The binder covers a largely helical face of an anti-sigma factor antagonist from Nocardia, where hydrophobic side chains mix with small polar ones and several arginines. It is an antibody Fv, numbered sequentially along each chain, with H: and L: marking heavy- and light-chain residues; target residues have no prefix. Every structure here is a model, and every effect on binding is predicted from those models rather than measured.

Target: MYTSVMYGGGEEMSVLVDDNGLSVEVDRTGGALVISAHGDVDAMTADQLQSVLDRMSEAFEDADQAAPVIDLSGVGFLGSAGLSVLHAAATTVTPRRLRVVASGAAKRVIQVTGLDRMVSVYDDLASAGVGVR

Starting design: VH: EVQLVQSGAEVKKPGSSVKVSCKASGYTPTFSFMHWVRQAPGQSLEWIGYILINSGQTDYNQKFKNRATLTVDNPTNTAYMELSSLRSEDTAFYYCVNQPGFSYYWGQGTLVTVSS VL: DIQLTQSPSTLSASVGDRVTITCRASESSSDNDFNAATWFQQKPGKAPKLLMYADDSHLSGVPSRFSGSGSGTEFTLTISSLQPDDFATYYCQQRSTTSDSFGQGTKVEVK

The two are predicted to dock like this:
């Protein structure tokens, strides 16, 4: 319903992508780029997640910035299309290592498929090194 | 559905090398591991290593790290496993195993026999 | 390197029996990779095939009589009512940061 808002003192770019129940939010206020997904990431929604990552390409490509964090704690289903998005992101941030927050089914998918060999997986934002909030 | 066809059986002498090929057909996925696993006759499965098909990134079981080399030729959709300094205990079926996401596709196996 | 020990190594059973196979890891780890075991089924002369992930997922085409459980260093595969198609060798596998380990196998034979 809205695309982005900027406030003095802190910058937050929220991109609400509501296609088949996926929403994606962007937040920089914790000292790193955090992209949070809520809903399912499957063949019908993965392009929306990819489009948000493409808009943030500077953070994914600039080695002088802290590695981005993709927060999947709100994701119920992570399909093969979503894994491809994460793999592409992991490749782009090299030599930094993409940080992923995941729990439940999404975490198991990342572990079972072996994507955790390319990304660092954390249980929450605090353990991923995102200090405030 | 992915199909994997491996090169034929080989008989090798101790100290030599073998290179097993694994040709994939049916698709070329964007995210996929190719694992190599061996099985001595009557014995357990033993993981050798993997190669990420898109990037060429590899990782090896430490047991094989100095002797095994995994490569991919993407234009031909063919993966290779080379094992050097062969010994009699290297006699085994060697399998390529393609893992695109959740799925596992196994090649038919290649028997490598090492004897003098 | 993580060693996986399966028990029993060989199991004789009849159609209809309940079968339980145990897989024990030699090391306890808090590594996320170490908390998952995968099961493969292999019939004579065939390559292994994936049976199930860990303790809670069935793949498409895997009968509901197969179930898994376990955590830490011990994992089990149970076949609630053995069928003729289930006589095979079963392997557990566990990933770690340094290797993927397989158990030595459990052969389920006709009694």

Each candidate is compared with the parent, the best design up to that point.

## Candidate 1

H:F33→N + L:D100→Y underperforms the starting design in silico. In the parent, H:F33 of CDR-H1 lies against G114, and L:D100 of CDR-L3 forms a salt bridge with R117. The candidate has no reliable pose, and losing either the ring or the charge could be responsible.

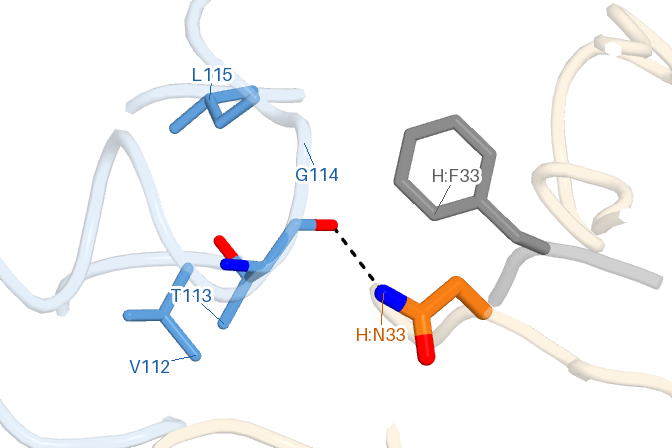
H:F33→N near T113, G114 and L115, with the old side chain gray, the new one orange and target residues blue. Only one of the repeated predictions is pictured each time, with dashes for its possible hydrogen bonds; some don't hold up in repeat predictions, and the text doesn't count them.

## Candidate 2

H:F31→G + H:G101→L outperforms the parent in silico. H:F31 in CDR-H1 rested against H87 and L115, whereas the glycine hydrogen-bonds to H87 through its backbone. In CDR-H3, H:G101 only grazed L83 and T113, but leucine settles against L83 and H87.

The pose shifts, with H:F33 gaining M118 and H:F102 losing V109. Moving hydrophobic bulk between the loops plausibly fits this helix better. Both mutations carry forward.

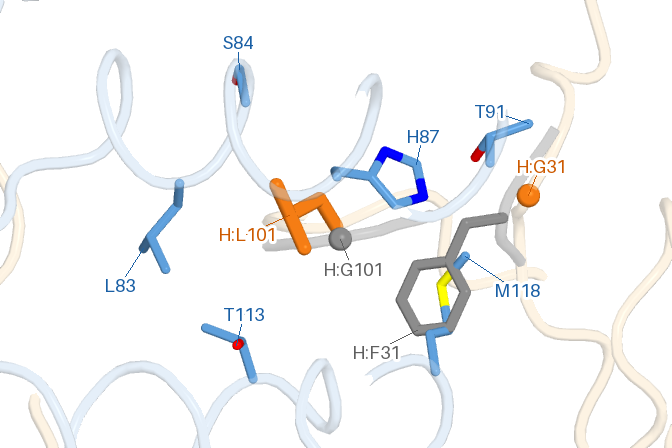
H:F31→G + H:G101→L near L83 and H87, with the old binder superposed on the new pose.

## Candidate 3

H:G31→R underperforms by a wide margin in silico. The glycine's backbone bonded to H87; with arginine, the Fv cannot be placed with confidence. The new pose probably leaves little room for a long, charged side chain here.

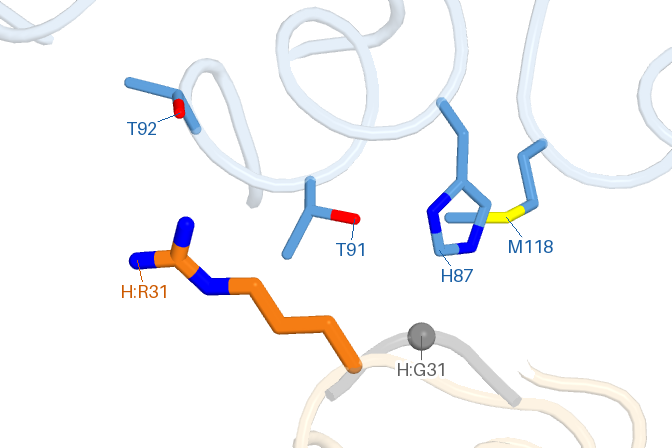
H:G31→R near H87, T91 and M118.

## Candidate 4

H:F33→W roughly matches the parent in silico. Tryptophan keeps phenylalanine's contacts with R117 and M118 and adds G114, while L:R95 loses its packing against R117. The site seems to accept a larger ring without benefit, and H:F33 stays.

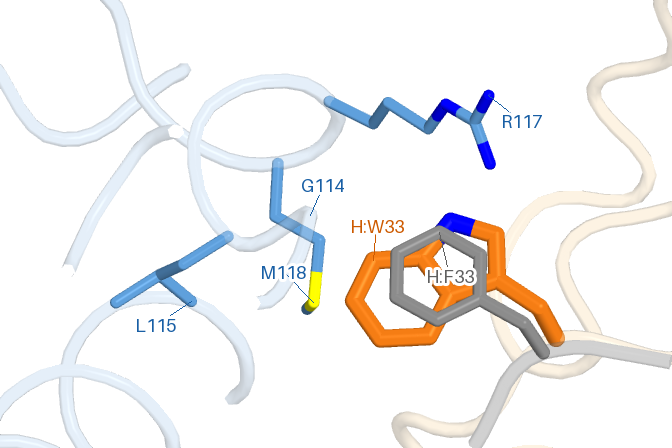
H:F33→W beside G114, R117 and M118.

## Candidate 5

With H:L52→M + H:F102→Q, the design underperforms badly in silico. H:L52 in CDR-H2 leaned on M118, and H:F102 in CDR-H3 covered S80 and L83. No dependable pose emerges. A polar amide is probably poor cover for L83, though the more flexible methionine may also cost something.

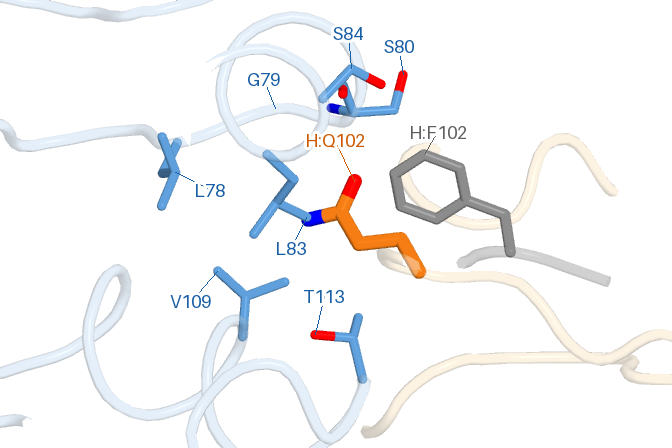
H:F102→Q near S80 and L83, with the variant superposed on the parent's pose.

## Candidate 6

H:Y50→R + H:F102→Y falls far short of the parent in silico. H:Y50 in CDR-H2 lay against R117, and H:F102 against S80 and L83; the candidate's placement is uncertain. Charge repulsion from R117 is a plausible cause, since the other mutation merely adds a hydroxyl.

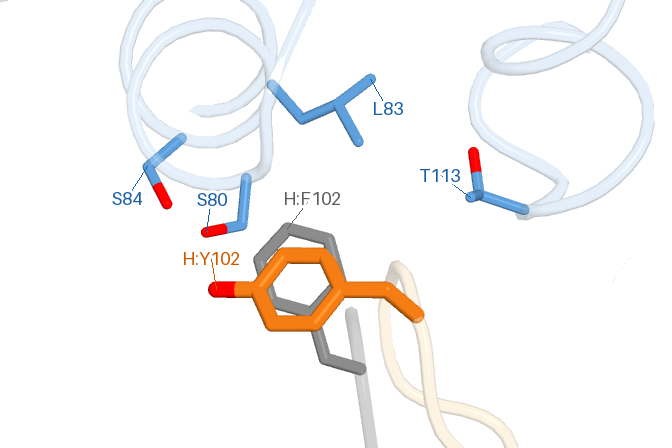
H:F102→Y near S80, L83 and T113.

## Candidate 7

L:F34→Q performs about level with the parent in silico. This CDR-L1 position contacts Q111 with either side chain, so a ring seems unnecessary against that polar partner. H:Q57 also gains a hydrogen bond to R97, but the parent is retained.

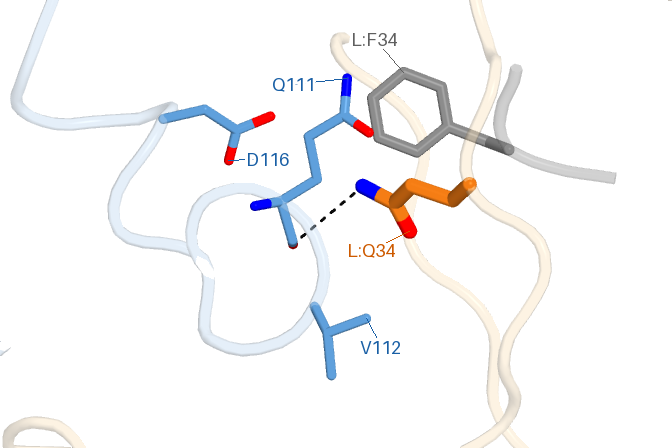
L:F34→Q near Q111, V112 and D116.

## Candidate 8

H:F102→Y + L:T38→V + L:L59→V underperforms in silico. Beyond H:F102's contacts with S80 and L83, the parent had only glancing ones at these sites: L:T38 of CDR-L1 with V112, and L:L59 of CDR-L2 with L83 and V109. The candidate finds no convincing pose, and the contacts do not explain why.

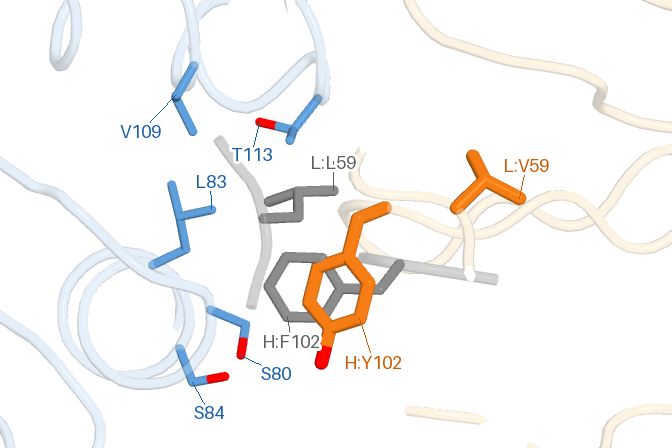
H:F102→Y + L:L59→V around S80, L83 and V109.

## Candidate 9

H:L101→Y + L:H58→K + L:D100→A underperforms heavily in silico. It replaces the leucine against L83 and H87, changes a CDR-L2 histidine with no consistent target contact, and removes the salt-bridge partner of R117. The pose is unresolved; crowding by tyrosine and the lost charge are both suspects.

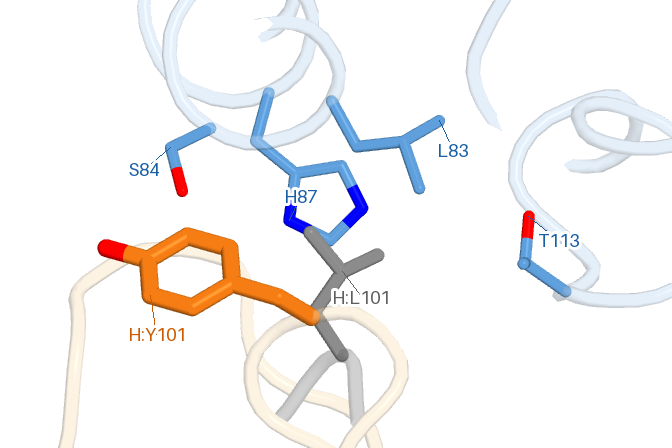
H:L101→Y near L83, S84 and H87.

## Candidate 10

On its own, H:N54→L outperforms the parent in silico. The CDR-H2 asparagine only brushed T91, while leucine reaches T94 in a target loop, probably offering a better partner for threonine's methyl group. Elsewhere, L:R95 gains a hydrogen bond to the V112 backbone and loses its salt bridge with D116. This becomes the parent.

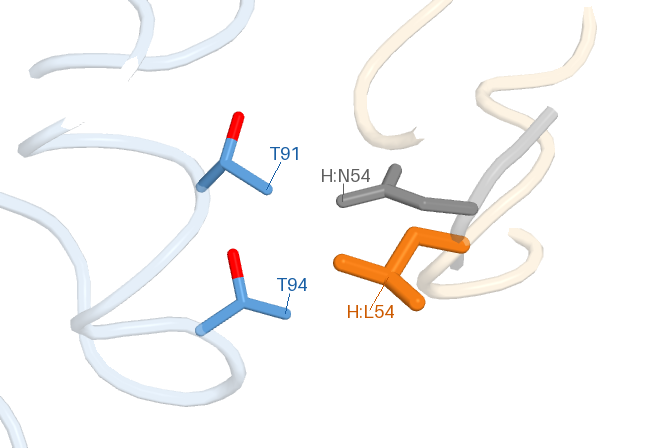
H:N54→L beside T91 and T94.

## Candidate 11

H:G31→F + L:N32→D + L:N35→G trails the parent by a long way in silico. H:G31 bonded to H87, while in CDR-L1, L:N32 skimmed Q111 and L:N35 had no lasting contact. No trustworthy pose results. Renewed bulk at H:31 may contribute, as may a loosened light-chain loop.

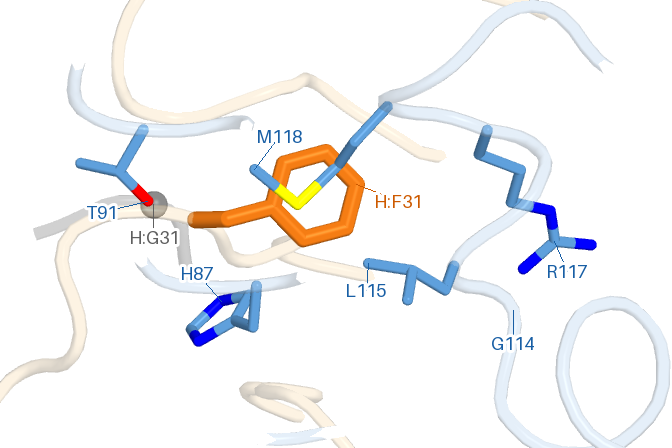
H:G31→F near H87, L115 and M118, with the variant superposed on the parent's pose.

## Candidate 12

H:G31→F alone underperforms in silico. The ring trades glycine's hydrogen bond for contacts with L83, H87, T113 and L115, and the pose shifts. H:F33 gains G114, H:L52 gains H87 and H:F102 gains V109. However, H:F33 loses R117, H:L101 loses H87, and H:Q99 loses its hydrogen bond to the T113 backbone. The ring seems to make its contacts by displacing more useful ones.

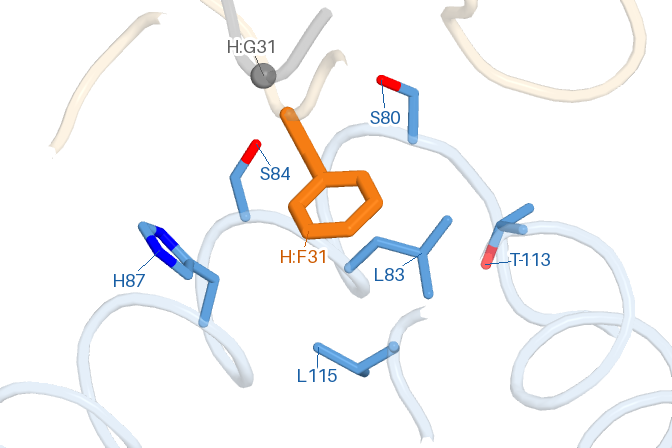
H:G31→F among L83, H87, T113 and L115, with the old binder superposed on the new pose.

## Candidate 13

For L:R95→M + L:D100→W, the in silico result is severe underperformance. In CDR-L3, L:R95 hydrogen-bonded to the V112 backbone despite sitting near the like-charged R117, which L:D100 paired with. The candidate has no credible pose. Losing both polar links probably outweighs any relief from repulsion.

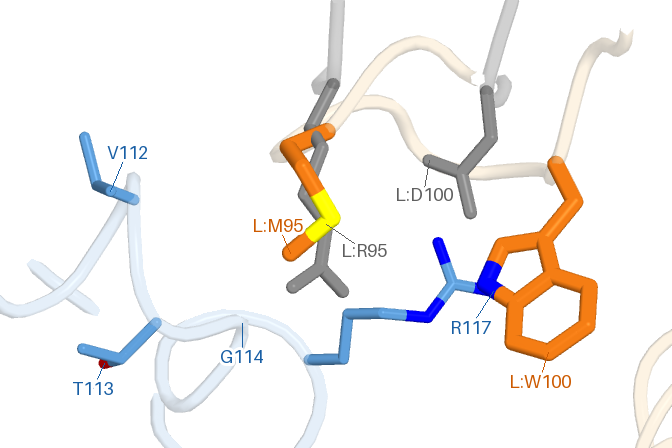
L:R95→M + L:D100→W near V112, G114 and R117.

## Candidate 14

H:F102→G + L:S99→R + L:D100→S greatly underperforms in silico. The ring over S80 and L83 disappears, an arginine replaces a CDR-L3 serine that grazed R117, and the salt-bridging aspartate goes. Docking is uncertain, and the cost could come from uncovering L83, making the loop more positive beside R117, or both.

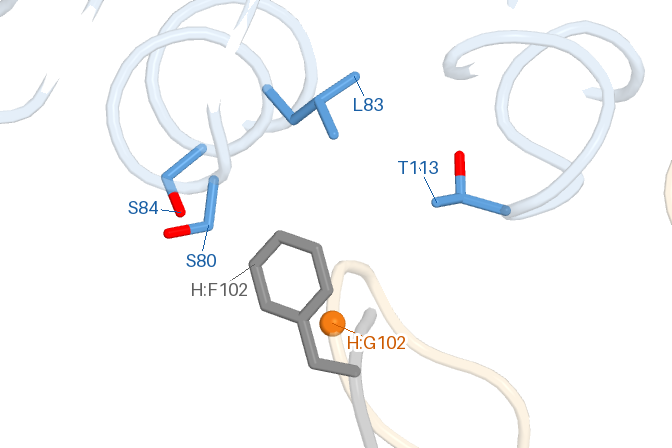
H:F102→G near S80 and L83, with the variant superposed on the parent's pose.

## Candidate 15

H:T30→L + H:F102→Y underperforms the parent in silico. H:T30 in CDR-H1 lightly touched T91, but leucine finds no regular partner. Tyrosine keeps S80 and L83 and adds T113. H:L54 gains T91 and L:R95 gains G114, while L:F34 loses Q111. These contacts offer no clear explanation, though an exposed leucine may be a liability.

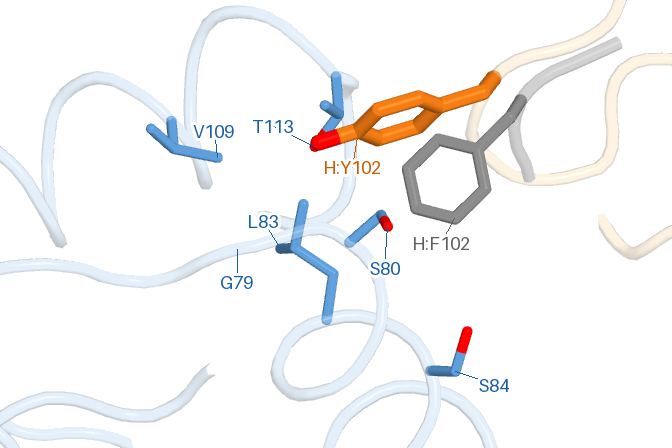
H:F102→Y beside S80, L83 and T113.

## Candidate 16

H:P100→I + H:F102→Y + L:N32→D outperforms the parent in silico. In CDR-H3, proline's backbone hydrogen bond to H87 gives way to isoleucine packing against that residue, and tyrosine again adds T113 to S80 and L83. L:D32 loses the asparagine's faint contact with Q111.

H:F33 gains G114 and H:L54 gains T91, while L:Y53 loses T113 and L:L59 loses S80. Fuller coverage of H87 is a plausible explanation, but no mutation is isolated, and the other two also occur in underperforming candidates. All three carry forward.

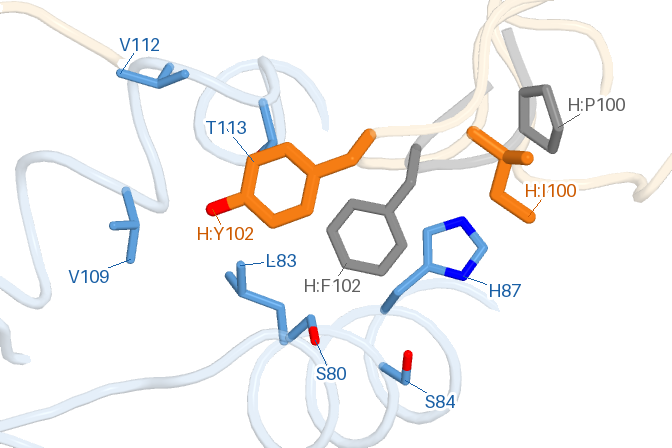
H:P100→I + H:F102→Y around S80, L83, H87 and T113.

## The resulting design

Candidate 16 is the best overall and far outperforms the start in silico, although its predicted interface is only moderately confident. It carries H:F31→G + H:N54→L + H:P100→I + H:G101→L + H:F102→Y + L:N32→D.

Final design: VH: EVQLVQSGAEVKKPGSSVKVSCKASGYTPTGSFMHWVRQAPGQSLEWIGYILILSGQTDYNQKFKNRATLTVDNPTNTAYMELSSLRSEDTAFYYCVNQILYSYYWGQGTLVTVSS VL: DIQLTQSPSTLSASVGDRVTITCRASESSSDDDFNAATWFQQKPGKAPKLLMYADDSHLSGVPSRFSGSGSGTEFTLTISSLQPDDFATYYCQQRSTTSDSFGQGTKVEVK

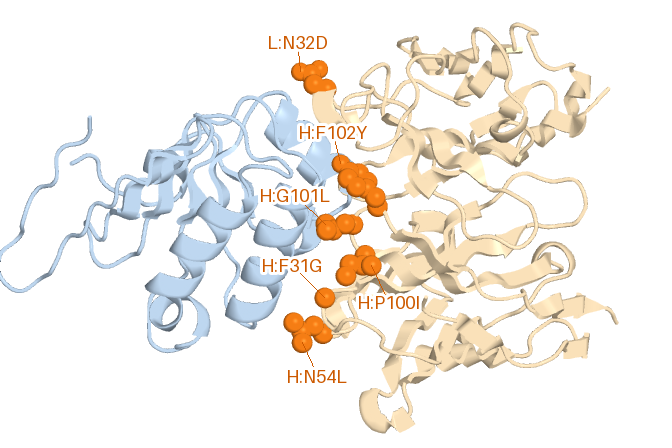
The final complex, with the target pale blue, the binder pale orange and side chains that differ from the start as orange spheres.

## What this target wants

The predictions favor hydrophobic cover for the helix running from S80 to H87: isoleucine at H:100, leucine at H:101 and an aromatic ring at H:102, with no clear preference between phenylalanine and tyrosine. They favor glycine at H:31, whose backbone bonds to H87, and leucine at H:54 against T91 and T94.

Around R117 and M118, the modelled interface uses rings at H:33 and H:50, leucine at H:52 and the L:D100 salt bridge. H:Q99 and L:R95 supply hydrogen bonds to the backbones of T113 and V112, while framework residue L:Y53 covers V109 and V112.

The clearest thing to avoid is bulk at H:31. The predictions also disfavor adding positive charge near R117, removing L:D100 or stripping the ring from H:102, though those changes are only tested in combinations.